Scientist: The target is a RES domain-containing protein from Cytophagia: MKVFRLTKSKFASDLSGEGSKLYGGRWNHKGIPCLYLGSSRAMCVLEFSVHVKKEEIPDDLVFVEVILPKCEIFKLTKENLPEDWFSQKISMEIGSNILKENKYLVFQVPSAIIPDEFNYVLNPLHSDFSKVKIKSTVAYHLDERIKQ

The starting design is an 89-residue minibinder: SEKRKKLKKLFKELAKAEDELDKQVKNNPKYKYAFTPYYGLEFPNISVEDRKKILIDYKNSKDNKIDEKLYEKMIKLYDEILKIYKELQ

This is the structural model for those sequences.
Amino acid sequence: MKVFRLTKSKFASDLSGEGSKLYGGRWNHKGIPCLYLGSSRAMCVLEFSVHVKKEEIPDDLVFVEVILPKCEIFKLTKENLPEDWFSQKISMEIGSNILKENKYLVFQVPSAIIPDEFNYVLNPLHSDFSKVKIKSTVAYHLDERIKQ
Amino acid sequence: SEKRKKLKKLFKELAKAEDELDKQVKNNPKYKYAFTPYYGLEFPNISVEDRKKILIDYKNSKDNKIDEKLYEKMIKLYDEILKIYKELQ
């Protein structure tokens, strides 16, 4: 299965999830490593664009194409999430519990921006993590019209 | 605006300085990712004030190995960025 990351070139080969461990994220508490991946390059650009200020856009962005092994994917959907999952306190707790249980290499989450579209949370501590591969790393310059 | 153009230049200089510092700390698990904000799908909102605080904490830590010229350059960059942000309010 192909999933995508938009990041700075210096992080392109680092799938450890140590950055999210340091800062936390929507689906993980601080102290729990994980890697956030988009279902498409367009989803990665959307997620990046809503959070970055125009002046802070790096000039060394890359797309990383990641290949996941054949595995069971635990799917979080609007049907099995509480209605208030948009609250980061709620989603952070749910995702952290899944990561700590460590049953799944990856779980699928709805985008908080477009809830009918998906992102993926990769657990680097899972036994199948060594089967995750980087297929390509390609330079990307964010089109300035996206952040006007 | 001239202020936003200046901010863009300052952030480019800051990114170069952060890359240099990251090379110094890449093998220290406490600081390995501390000086570059998270870049991912759910980008955390880490303020320039918080990034400056992390740098000062490192400078005052027992793990401190930062070159003094690099430290002073980064503090100056943070302060110039913060000054412009106040002017834009």

Where does it sit?

Colleague: On target helices, strands and loops that mix aromatics, including F11, Y23 and Y36, with charged residues such as K10, D14 and E47. All structures and outcomes here are computed, not measured.

Scientist: Each round is compared with the baseline, the best design so far. What do the binder mutations R4K and Y33K do to engagement?

Colleague: They are predicted to weaken it. Binder K4 loses the salt bridge to target E55. Binder K33 gains one to target D14 but gives up the ring's packing on target F11, E18 and G19. Either loss could matter.

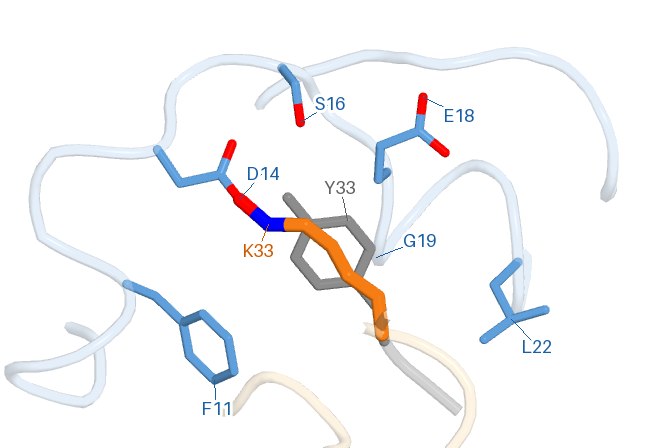
Y33K near target F11, D14 and E18, with the old side chain gray, the new one orange and target residues blue. Only one of the repeated predictions is pictured each time, with dashes for its possible hydrogen bonds; a bond that most other predictions lack is treated as absent in the text.

Scientist: Is the F43V and I46P variant predicted to bind more strongly?

Colleague: Yes, and it becomes the baseline. Binder position 43 leaves target H51 for S20, Y23 and Y36, where a smaller side chain may fit better. Proline keeps isoleucine's contact with target Y23 and may stiffen the binder loop.

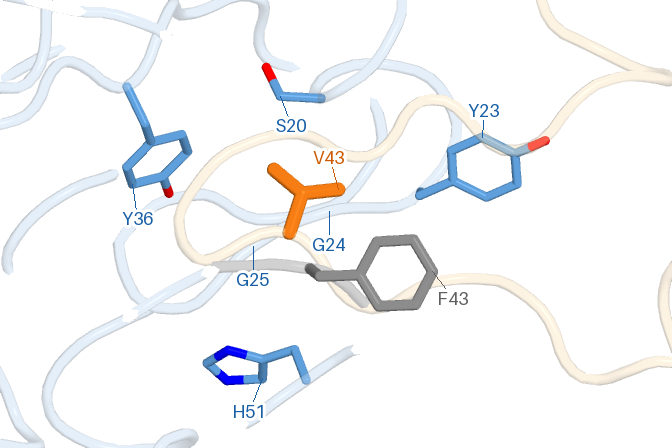
F43V among target S20, Y23, Y36 and H51.

Scientist: Weaker or stronger with A34E and V43S?

Colleague: Neither, by prediction, so the baseline stays. Glutamate reaches target L22, while serine trades packing on target Y23 for a hydrogen bond to the target G24 backbone. Position 43 seems to tolerate a small polar residue.

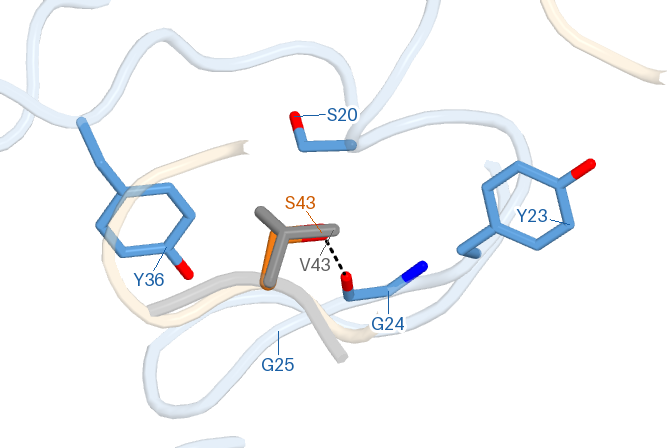
V43S beside target S20, G24 and Y36.

Scientist: Does K32Y with T36G outperform the baseline?

Colleague: In the predictions it does, and both carry forward. Binder position 32 exchanges a salt bridge to target D14 for packing on target K10 and F11, plus hydrogen bonds with that lysine. Glycine gives up threonine's contacts with the same patch, perhaps making room for the ring.

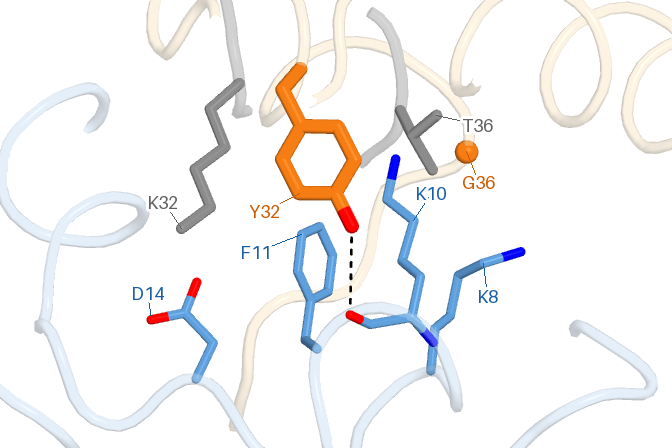
K32Y and T36G near target K10, F11 and D14.

Scientist: Do L7M and L41E bring a gain in affinity?

Colleague: No, predicted affinity falls sharply. Methionine still rests on target E55. Binder L41 lay against target Y36, L37, E47 and N119; glutamate pairs with target R26 but sits near the negative E47. Lost packing and repulsion probably outweigh the salt bridge.

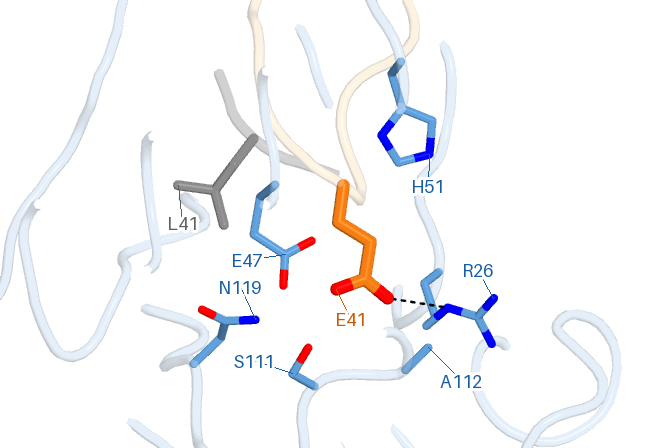
L41E near target R26, E47 and H51, with the old binder laid onto the new pose.

Scientist: What should A34V and L41R do to engagement?

Colleague: The expectation is much weaker engagement. Binder position 34 only grazes target Y23 either way. Arginine hydrogen-bonds to target L37 and N119 but loses Y36, and binder Y32 lets go of target K10. Polar bonds seem a poor replacement for leucine's fit.

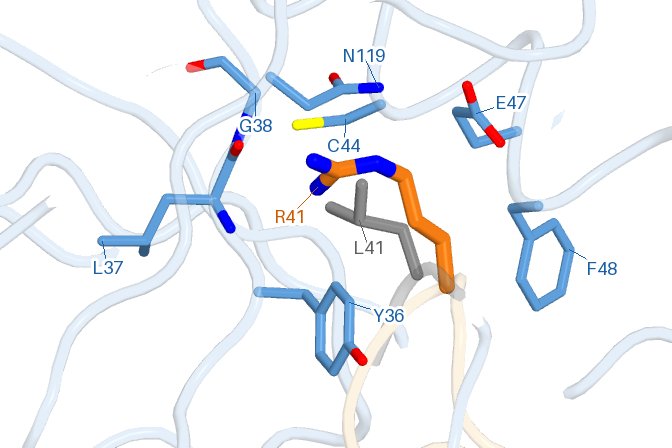
L41R among target Y36, L37, E47 and N119.

Scientist: Is stronger binding predicted for Y33F with Y39F?

Colleague: No, it appears comparable, and the baseline stands. Hydrogen bonds to target D14, G17 and E18 disappear, but both rings still cover target F11 and G19. The rings apparently matter more than their hydroxyls.

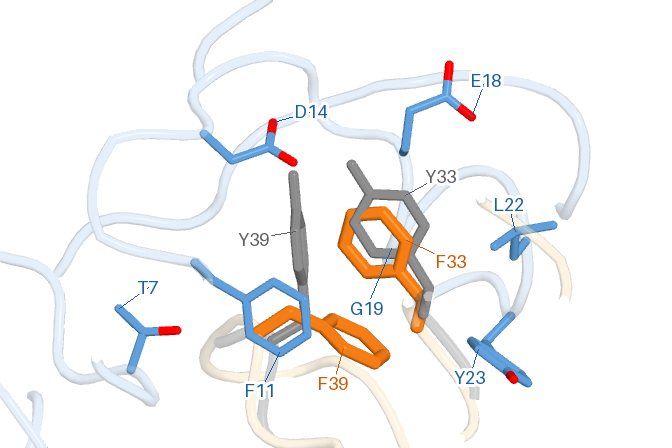
Y33F and Y39F around target F11, D14 and G19.

Scientist: N45A with P46E: weaker or stronger?

Colleague: Far weaker, as modelled. Binder position 45 loses only a glancing contact with target V52, but glutamate abandons proline's place on target Y23, and the binder shifts. The proline may help hold the loop in position.

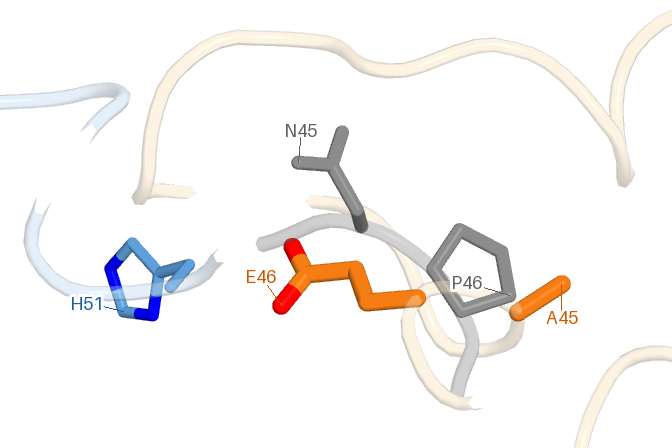
N45A and P46E near target H51, with the old binder laid onto the new pose.

Scientist: Would Y33F with P37A beat the baseline?

Colleague: No, it is predicted to fall far short. Binder F33 keeps much of its packing, and position 37 hardly meets the target either way, yet backbone hydrogen bonds with target K8 and K10 vanish. Since Y33F was tolerated earlier, I suspect the proline shapes the loop.

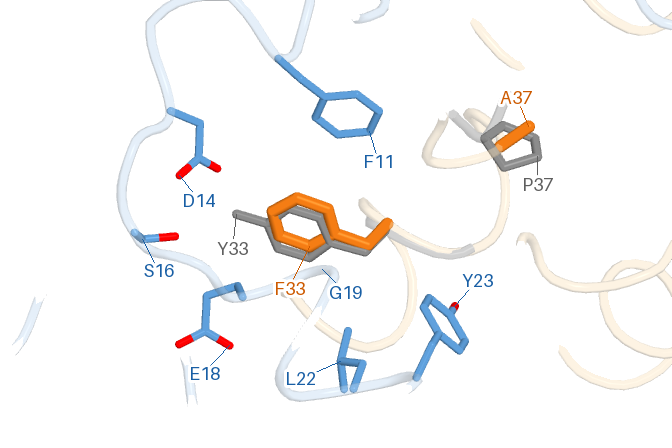
Y33F and P37A near target F11, E18 and L22.

Scientist: Do P37L and N45S raise affinity?

Colleague: No, computed affinity drops. Neither position has much direct contact before or after, but binder Y32 and F35 lose hydrogen bonds to target K10. That again suggests an effect on loop shape.

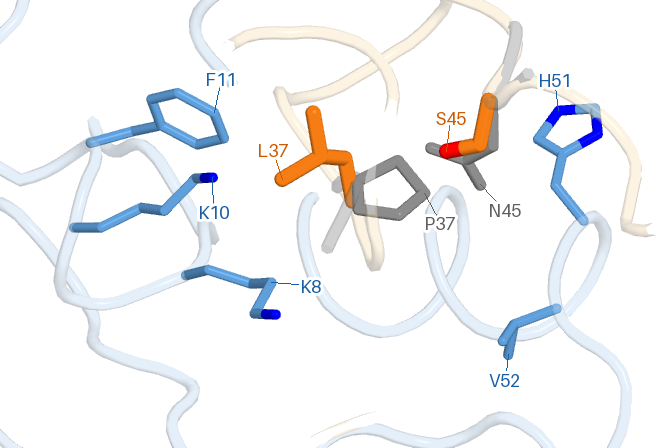
P37L and N45S near target K8, K10 and V52.

Scientist: How does engagement respond to E42D and P44S?

Colleague: It is predicted to strengthen, giving a new baseline. Serine stays on target Y23 and adds hydrogen bonds to the target G24 backbone; unlike proline, it has an amide hydrogen and a hydroxyl to offer. Aspartate keeps the backbone bond to target R26 but loses that salt bridge and a hydrogen bond to target N119. The new bonds may outweigh those losses, though neither mutation is isolated.

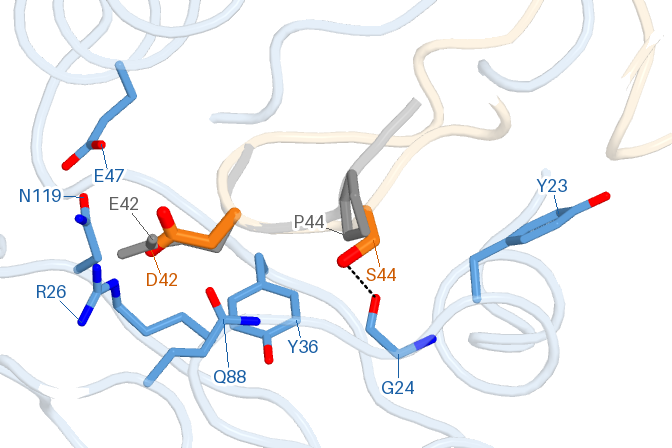
E42D and P44S beside target Y23, G24 and R26.

Scientist: Should Y39M with V43M bind more tightly?

Colleague: No, modelled binding is weaker. Binder M39 keeps its backbone bonds to target R5 and T7 but loses tyrosine's contacts with target D14, G17, E18 and L35. Binder M43 adds target G19 to valine's contacts. The missing ring or the extra bulk at 43 could be responsible.

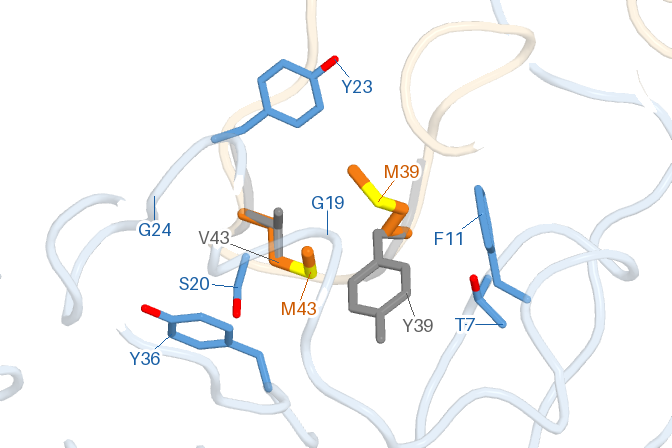
Y39M and V43M among target F11, G19, S20 and Y36.

Scientist: Is the binder weaker or stronger with Y33E and D42E?

Colleague: Much weaker, by prediction. Binder E33 loses nearly all the ring's contacts, and its charge probably suits target D14 and E18 poorly. Binder E42 keeps target Y36 but loses R26. Earlier baselines carried E42, which points toward Y33E as the larger problem.

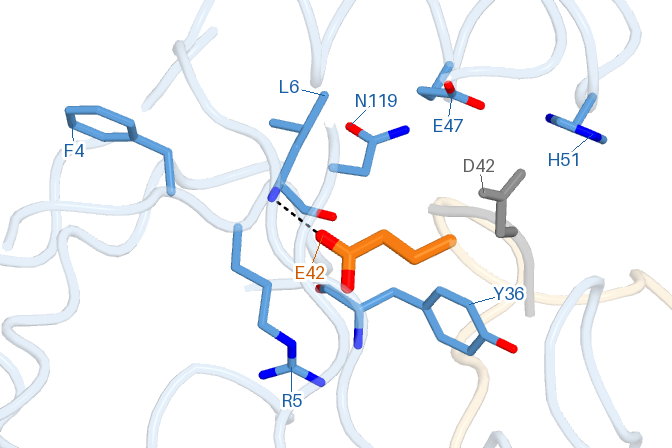
D42E near target Y36, E47 and N119.

Scientist: Is it fair to say K30S with V43L outperforms the baseline?

Colleague: No, it is computed to do far worse. Binder position 30 stays marginal, while leucine leaves valine's place on target S20 and Y36 for H51, where the original phenylalanine lay. It may be too large for that niche.

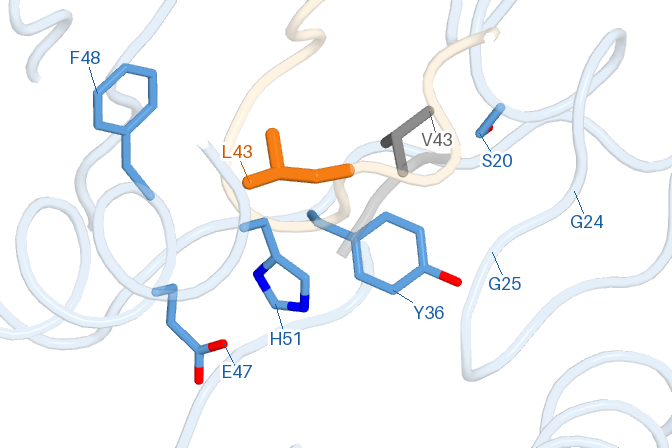
V43L among target S20, Y36 and H51.

Scientist: Is there an affinity gain from V43Y and P46M?

Colleague: No, a large loss is predicted. Tyrosine loses target S20 and only brushes Y36, again suggesting a size limit. Methionine still meets target Y23 but lacks proline's backbone restraint.

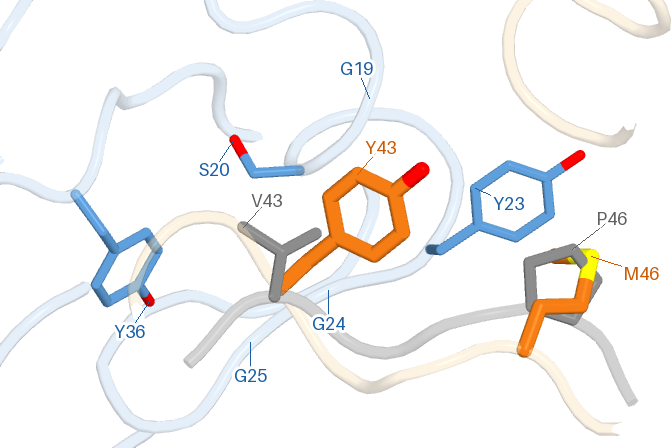
V43Y and P46M near target S20, Y23 and Y36.

Scientist: What follows for engagement from L41Y and I54V?

Colleague: It is expected to weaken greatly. Tyrosine keeps target E47 and N119 but loses leucine's packing on Y36, L37 and C44. Binder position 54 gives up only a faint touch on target Y23, so poor fit at 41 is the likelier cause.

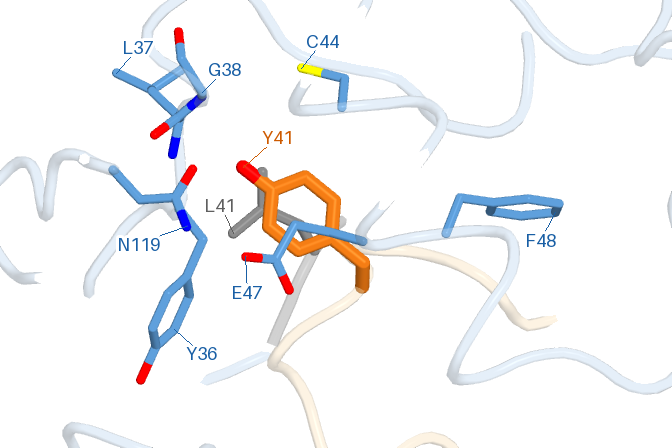
L41Y among target Y36, L37, C44 and E47.

Scientist: Does Y38K with S44G bind more strongly in the predictions?

Colleague: No, far more weakly. Binder Y38 lay against target L6, T7, F48 and V52, with backbone bonds to T7 and K8; lysine packs only on target F11. Glycine loses serine's bonds to target G24. Two anchors seem to go at once.

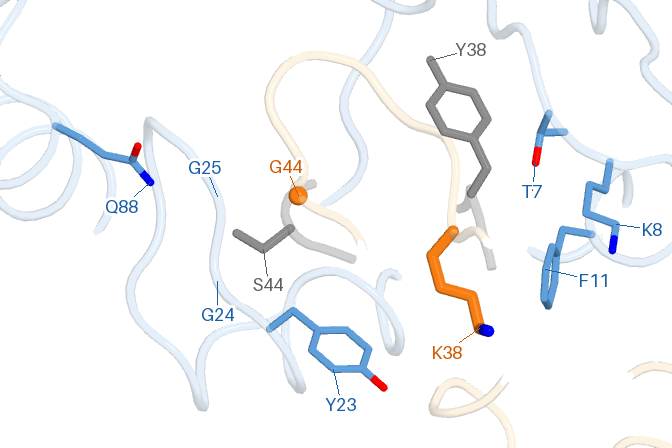
Y38K and S44G near target T7, F11, Y23 and G24.

Scientist: Which design comes out best overall?

Colleague: The one carrying K32Y, T36G, E42D, F43V, P44S and I46P, predicted to bind far better than the start, with a confidently modelled interface: SEKRKKLKKLFKELAKAEDELDKQVKNNPKYYYAFGPYYGLDVSNPSVEDRKKILIDYKNSKDNKIDEKLYEKMIKLYDEILKIYKELQ

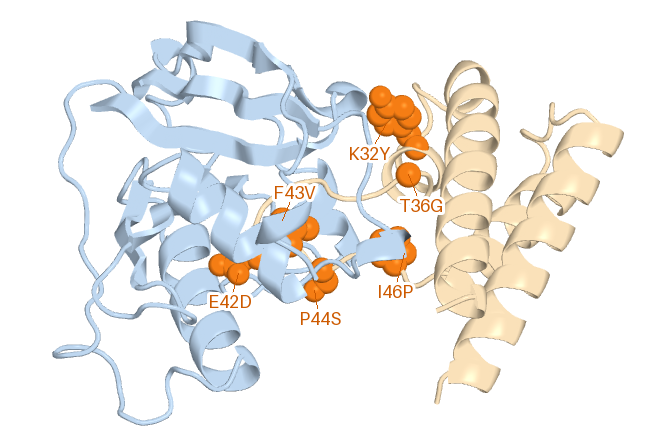
The final complex, with the target pale blue, the binder pale orange and side chains that differ from the start as orange spheres.

Scientist: So what does this target want from a binder?

Colleague: The predictions favor aromatics at binder positions 32, 33 and 39 around target F11, and tyrosine at 38, where the binder's backbone bonds to a target strand. They favor leucine at 41 against target Y36 and L37, a small residue such as valine at 43, and serine at 44 to bond with target G24. Binder G36 and D42 accompany improvements, while P37 and P46 probably maintain the loop's shape.

They disfavor charge replacing the rings at binder 33 or 38, charged or aromatic residues at 41, bulk at 43, and removing either of those prolines. Because the mutations come in pairs, each single-position preference remains an inference.